Designing a minibinder against a phosphomevalonate dehydratase small subunit-like domain

The surface this binder covers is mostly helical, a stretch of aliphatic and aromatic side chains bordered by a loop bearing serine and threonine hydroxyls. It belongs to a phosphomevalonate dehydratase small subunit-like domain-containing protein from the Terrabacteria group. All structures and outcomes here are computed, and none reflects a measured affinity.

Target sequence: MKEFKGRVVIPGQCSAKALVSHVGFNTLASYQTSFLTGDKKATCSDQNNPDIYKKPMAGVALCLPQTIGSTTGGMILYTAADYGRQPACMLFSGPIDSIGAAGVLLADIWTDAKMPTIDSLGEEFLSYVQTGMQITVRDGGVVEVSE

Starting minibinder, 64 residues: NDEVDETDPSPAGIERNMRRYKRQLAELIKQLIIAKNAGDAVESARTEAKMFETVGKMEEADRQ

Computed backbone of the complex, before any changes:
């Protein structure tokens, strides 16, 4: 059981099971099948991400180093939030990239979805957290990880 | 409803335009997925350009 601290990008609190990607998160590839088929669990369709492929993304504490893909990738994340299929929170080990930043900001201003976003949690955070662990996000960029 | 008045400054008009732009963006995302799966780089680029234009209209409507 450990506590980590990062920078608040989007404020808010949540509690959710971790889904951990040790590689960049491609928003379009990950959400593609959900958007085409209506899958509300948003089962990840990115075959190039073995950490999260075929796992549901809706409502998880998504732990990742960065987002990758097209410059439109933030619009994909916004649209996932607009459909209610977003992660419960986005927890970045490094500084948030421009694709991720656009996505979480657009979701915050244009949807009712709550998607607290913390960045700069450090590589120790991403190494420690495992898929299925309990994540609690508290005010001030505090992230608690437990079994 | 087909009342497209993108200049309507009323709260109801702004909300109606925002809903329309959100629908347009969602359709463009489906078109983008289809174009990328087909390997159609020209159509992908055209679709992405329309997505940026739509978001630009959403930003403009939100500023009112």
């Amino acid at each position: 059981m450990k506590e980590f601290k990062g920078r608040v990008v989007i404020p808010g609190q949540c509690s959710a099971k971790a889904l951990v990607s040790h590689v960049g998160f491609n928003t379009l590839a990950s959400y593609q099948t959900s958007f085409l088929t209506g899958d509300k669990k948003a089962t990840c369709s990115d075959q190039n991400n073995p950490d999260i492929y075929k796992k549901p993304m809706a409502g998880v504490a998504l732990c990742l180093p960065q987002t990758i893909g097209s410059t439109t990738g933030g619009m994909i994340l916004y649209t996932a939030a607009d459909y209610g299929r977003q992660p419960a929170c986005m927890l970045f080990s490094g500084p948030i990239d421009s694709i991720g930043a656009a996505g979480v900001l657009l979701a915050d201003i244009w949807t009712d979805a709550k998607m607290p976003t913390i960045d700069s949690l450090g590589e120790e955070f991403l190494s420690y957290v495992q898929t299925g662990m309990q994540i609690t996000v508290r005010d001030g960029g505090v992230v608690e990880v437990s079994e | 409803n087909d009342e497209v008045d993108e200049t309507d400054p009323s709260p109801a008009g702004i909300e109606r335009n925002m809903r329309r732009y959100k629908r347009q963006l969602a359709e463009l995302i489906k078109q983008l997925i289809i174009a990328k799966n087909a390997g159609d780089a020209v159509e992908s680029a055209r679709t992405e350009a329309k997505m940026f234009e739509t978001v630009g209209k959403m930003e403009e409507a939100d500023r009112q």

The binder lays two helices across this surface. From helix 1, I29 sits against target F35, I76 and T79, while L32, I33 and K36 gather around target L28. Binder L25 meets target Y78, and K22 reaches target D82 and W110. From helix 2, E48 hydrogen-bonds to target S70 and T72, M51 and F52 cover target T72 and M75, and V55, M58 and E59 lie against target W110. Each variant is built on the working design, the best so far, and compared with it.

The I33Q/M58L variant is predicted to weaken binding sharply. Binder I33 had rested on target L28, Q32 and L36, and M58 on target Y78 and W110, but the variant has no reliable placement. Glutamine brings a polar amide to a greasy patch, and leucine has less reach than methionine. Either could be responsible, and the starting design stays.

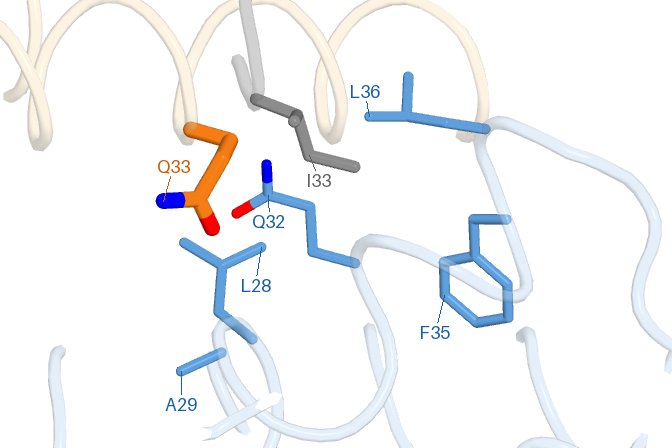
Binder swap I33Q near target L28, Q32, F35 and L36, with the old side chain gray, the new one orange and target residues blue. Here and below, any dashes link polar atoms that lie close in one sampled model; a bond that most other predictions lack is treated as absent in the text.

K36E/K50M/F52H is strongly favored by the calculation. On helix 2, H52 keeps the phenylalanine's contacts with target T71, T72 and M75 and adds a hydrogen bond to T71. Binder E36 only grazes target L28, where lysine had packed, and position 50 has no lasting contact before or after. A ring that can also hydrogen-bond plausibly suits this threonine-lined edge, though its contribution is not isolated. All three swaps enter the working design.

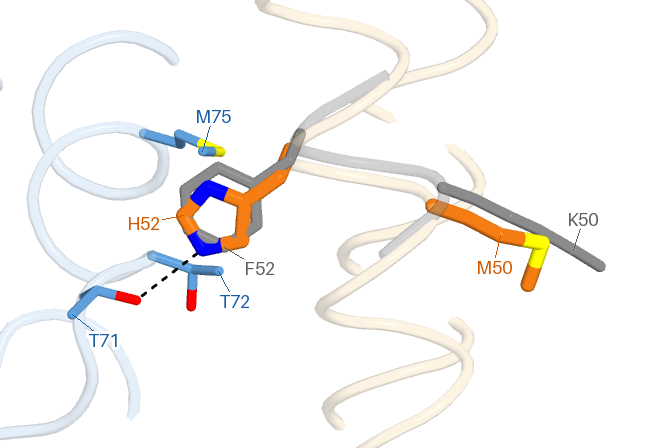
Binder swaps F52H and K50M, with target T71, T72 and M75.

With I33F/M51F/M58I, the design is much less likely to bind, by the model. Binder I33 had fitted among target L28, Q32, F35 and L36, M51 against target T72 and M75, and M58 against target W110. No dependable complex emerges. The rigid rings and branched isoleucine may not fit where the old side chains did, even though all are hydrophobic.

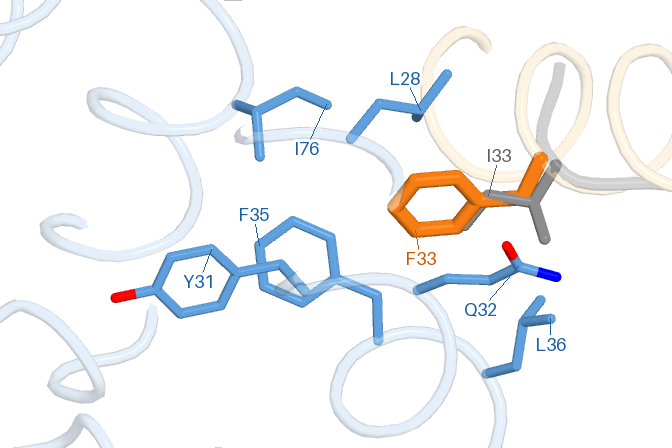
Binder swap I33F beside target L28, Q32, F35 and L36.

The calculation also heavily disfavors I33R/E48F/D62N. Arginine brings a charge to the target's L28 and F35 patch, and phenylalanine cannot make the hydrogen bonds that binder E48 made to target S70 and T72. Binder D62 had only brushed target W110, so the first two swaps are the likelier causes, although the variant's pose is too uncertain to check.

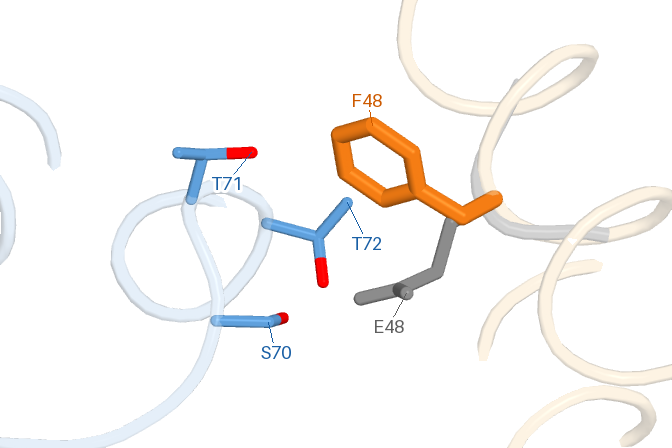
Binder swap E48F, with the variant laid onto the earlier design's pose, beside target S70, T71 and T72.

I33Y/E48D/H52E brings a large predicted loss of binding. Binder Y33 keeps the isoleucine's neighbors and even hydrogen-bonds to the backbone of target L28. The visible losses are on helix 2. There D48 still touches target T72 but no longer bonds to it or to S70, while E52 gives up the bond to target T71 and only skims T71 and M75. Losing hold of the loop probably outweighs anything the tyrosine adds.

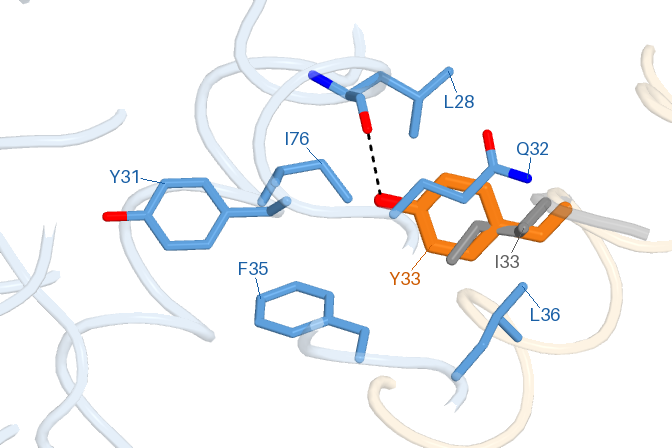
Binder swap I33Y among target L28, Q32, F35 and L36.

E59M/D62E leaves predicted binding essentially unchanged. Near the end of helix 2, M59 leans on target W110 as the glutamate did, and the longer E62 now lies against that tryptophan where aspartate hardly reached it. The added contact brings no evident benefit, and neither swap is kept.

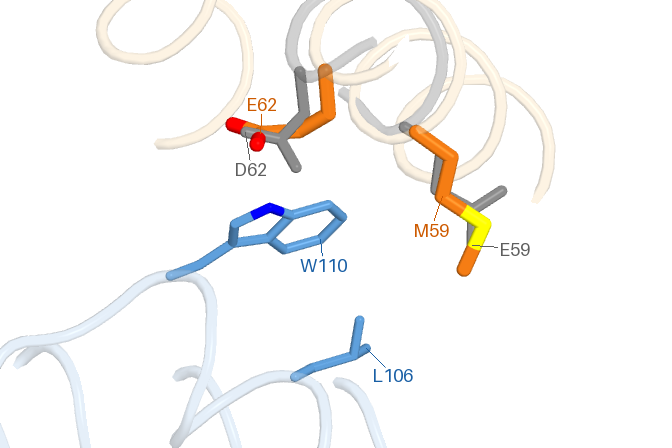
Binder swaps E59M and D62E near target L106 and W110.

The model makes E48T/M58I far less likely to bind. It cannot settle on a complex, so the explanation rests on the old contacts. Threonine is probably too short to replace binder E48 at target S70 and T72, and isoleucine may cover target W110 less well than M58. Both are also beta-branched, which tends to cost helix stability.

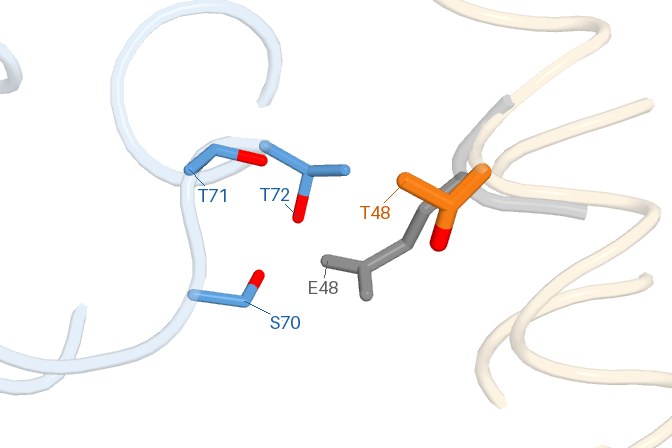
Binder swap E48T facing target S70, T71 and T72.

A26S/N37V/E48D is strongly disfavored by the calculation. Binder positions 26 and 37, on helix 1, make only glancing contacts before and after. D48 again stays against target T72 without the hydrogen bonds to S70 and T72. The unchanged binder H52 also loses target T71, and binder L25 loses target M75. Aspartate keeps the charge but is a methylene shorter, which suggests that reach at position 48 helps seat the neighboring interface.

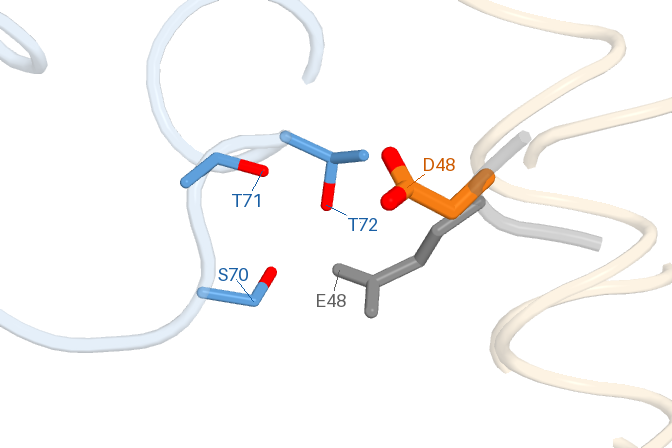
Binder swap E48D beside target S70, T71 and T72.

Predicted binding falls steeply with R19K/E36S/V55Q. Binder V55 had touched both M75 and W110 of the target, whereas Q55 keeps only M75. Binder position 19 stays clear of the target, and S36 loses a faint contact with target L28. The simplest reading is that a polar amide poorly replaces a compact hydrophobic group between methionine and tryptophan.

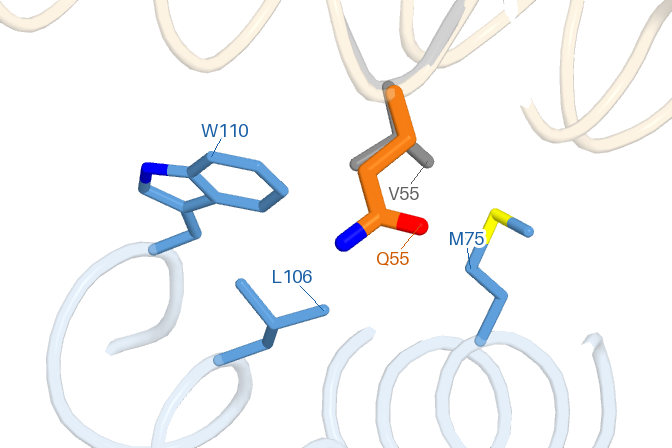
Binder swap V55Q with target M75, L106 and W110.

A26V/K30A/M51F is much less likely to bind, by the model. Binder A26 and K30 had only grazed target Y83 and F35, respectively, while M51 lay on target T72 and M75. As with the earlier variant containing M51F, there is no trustworthy pose. That casts suspicion on the ring at 51, although it came with other swaps both times.

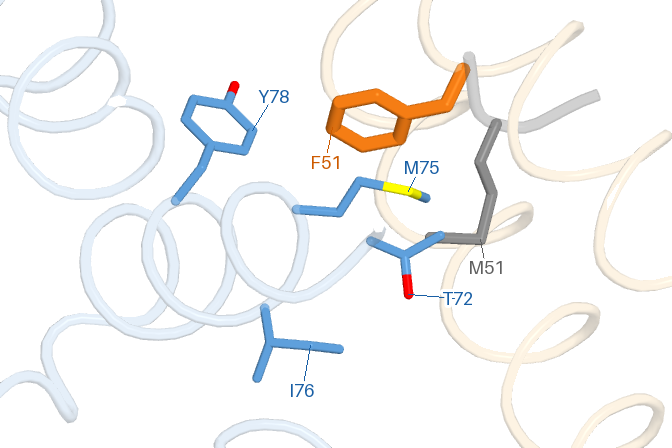
Binder swap M51F near target T72, M75, I76 and Y78.

I29L/V55S is predicted to weaken binding greatly. Binder I29 had nestled against target F35, I76 and T79, and V55 against target M75 and W110, and the new contacts cannot be assigned with confidence. Leucine moves the branch point, while serine removes nonpolar surface, so either could spoil the packing.

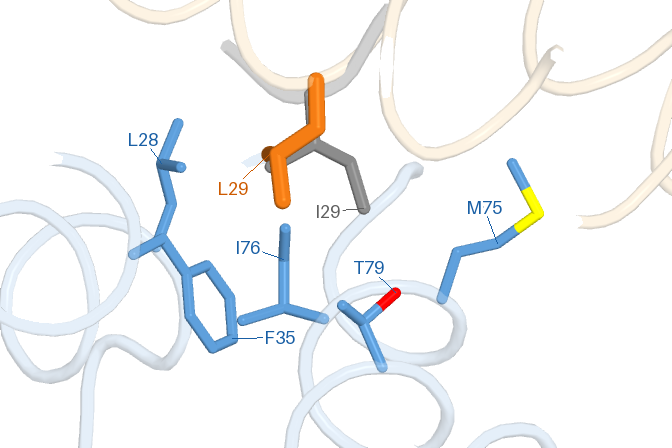
Binder swap I29L among target F35, I76 and T79.

E59A/D62S is predicted to strengthen binding. Binder A59 still rests on target W110, and S62 hydrogen-bonds to that residue, which aspartate had scarcely touched. Small neutral side chains may suit the tryptophan's surroundings better than carboxylates, which are costly to take out of water, and the longer pair tried earlier gave no gain. Both swaps join the working design.

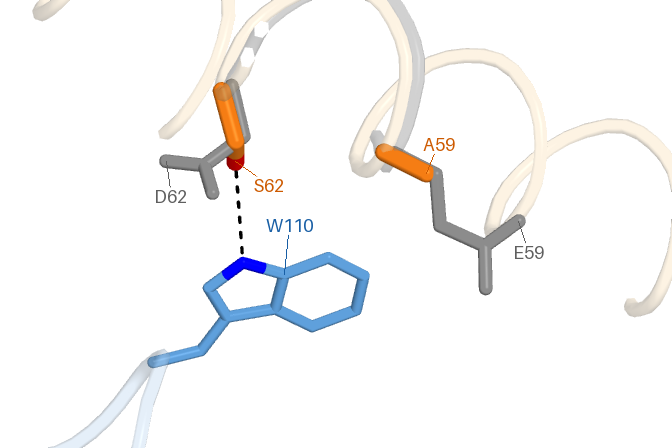
Binder swaps E59A and D62S beside target W110.

The calculation is indifferent to T7S/R23K/E27D. Binder position 7 lies in a loop and positions 23 and 27 in helix 1, and none engages the target steadily with either side chain. Each swap also preserves its chemical class, so a neutral result is unsurprising. The working design is unchanged.

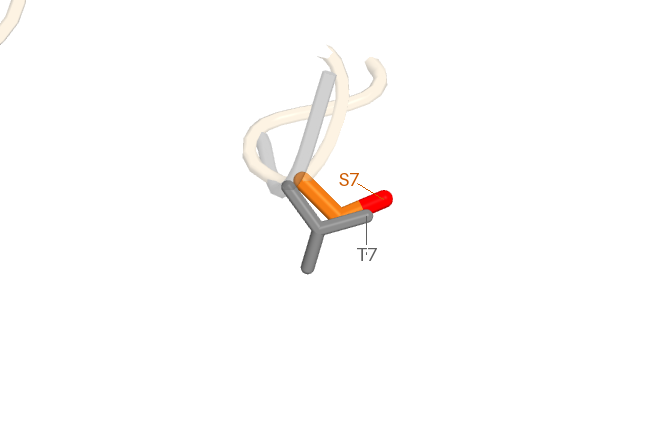
Binder swap T7S, with no target residue close enough to be drawn.

A26G/E36R/E48F makes binding far less likely, by the model. Binder A26 had lightly touched target T79 and Y83, and E36 target L28, while E48 bonded to target S70 and T72. The variant finds no convincing placement. Removing that carboxylate is again a plausible cause, though glycine may also loosen helix 1, and arginine reverses the charge at 36.

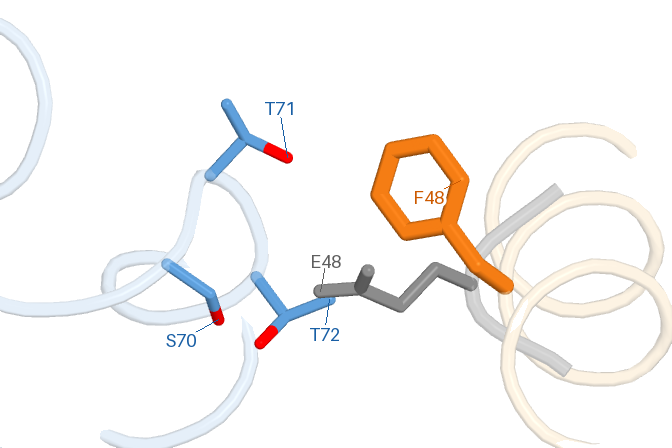
Binder swap E48F near target S70, T71 and T72.

For K22H/L25F/M51E, the prediction is much weaker binding. Binder K22 had lain along target W110 and bonded to its backbone, L25 had met target M75 and Y78, and M51 had covered target T72 and M75. Without a reliable new pose, the causes are conjecture: histidine lacks lysine's reach, phenylalanine may crowd its site, and glutamate would put a charge against methionine.

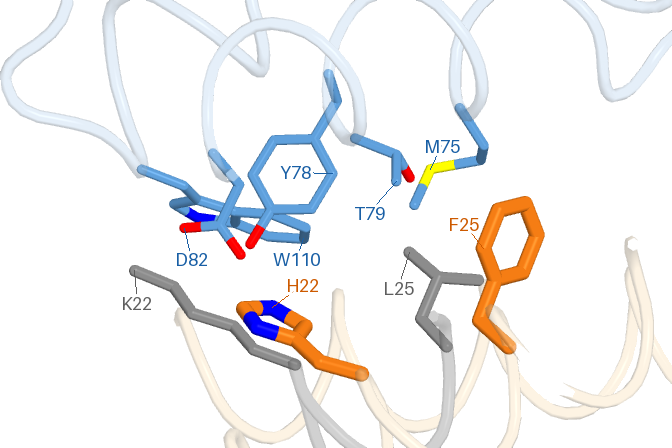
Binder swaps K22H and L25F with target M75, Y78, D82 and W110.

P9T/A61L/R63A is favored by the calculation. Binder position 9 is in a loop, and 61 and 63 are at the end of helix 2. None makes a persistent target contact before or after, so the contacts do not explain the gain. An effect on the binder's own conformation is possible. All three swaps pass into the working design.

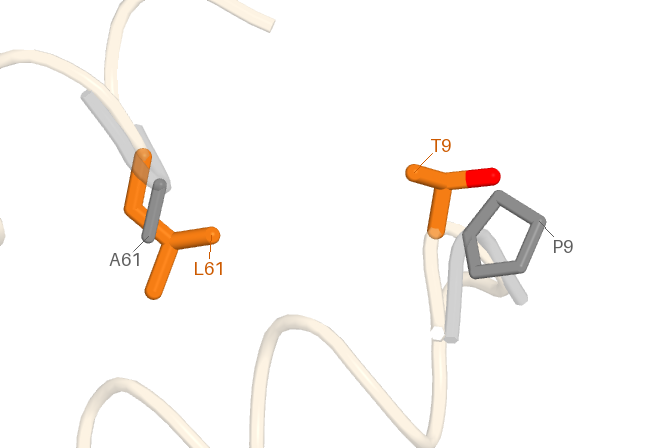
Binder swaps P9T and A61L, with no target residue near enough to be drawn.

K22S/V55L/M58F is predicted to weaken binding substantially. Binder S22 hydrogen-bonds to target Y78 and D82 but gives up the lysine's packing and its bond to the W110 backbone. Binder L55 keeps target M75 and trades W110 for L106, while F58 touches target Y78 and W110. Elsewhere, binder K30 and S62 gain packing against target L36 and W110, respectively, but binder I33 loses target F35, and E48 loses its bond to target T72. The interface seems to shift, with the new contacts failing to repay the old, and the swaps are dropped.

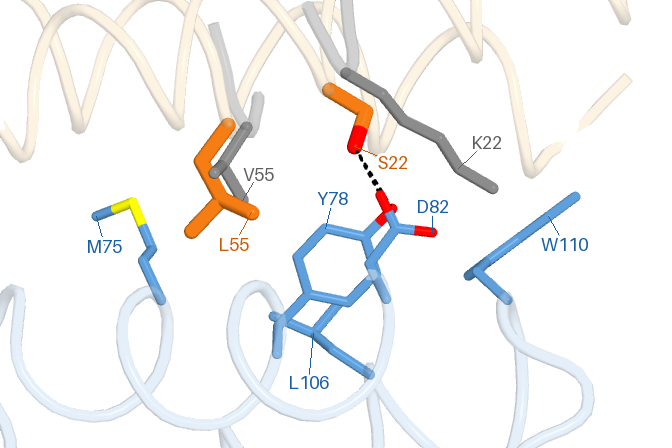
Binder swaps K22S and V55L among target M75, Y78, D82, L106 and W110.

The best design overall carries P9T/K36E/K50M/F52H/E59A/A61L/D62S/R63A. The calculation favors it greatly over the start, and its interface is modelled with confidence.

Final sequence: NDEVDETDTSPAGIERNMRRYKRQLAELIKQLIIAENAGDAVESARTEAMMHETVGKMAELSAQ

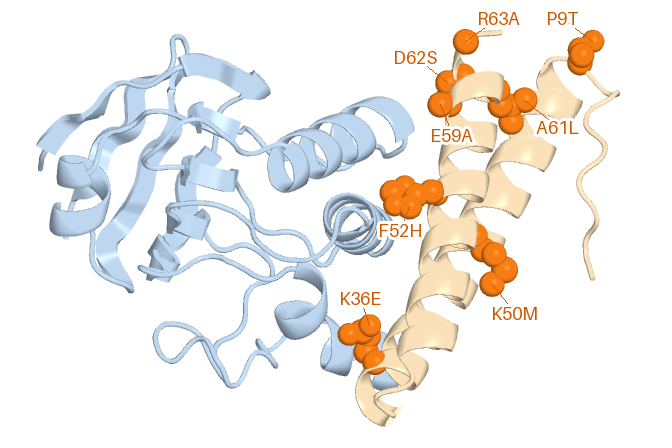
The whole final complex, with the target pale blue, the binder pale orange and side chains that differ from the start as orange spheres.

The predictions favor a closely fitted hydrophobic face with hydrogen bonds at its edges. At the target's S70, T71 and T72, they favor a full-length glutamate at binder position 48 and a ring that can hydrogen-bond, histidine, at 52. On helix 1, they favor aliphatic side chains: L25 against target M75 and Y78, I29 against target F35, I76 and T79, and L32 and I33 around target L28. On helix 2, flexible M51 and compact V55 cover target M75. Target W110 is surrounded by binder M18, K22, V55 and M58, with hydrogen bonds from K22 and S62, and small neutral residues are favored as a pair at 59 and 62.

The calculation disfavors variants that shorten or remove the glutamate at binder position 48, put polar or charged groups at 33, 51 or 55, replace the lysine at 22, or reshape the hydrophobic face with extra bulk or different branching. Because the swaps came in groups, these preferences are best supported where they recur, at positions 33, 48, 51, 55 and 58. Added contacts alone do not ensure better predicted binding, and the favored variants all leave those core side chains in place.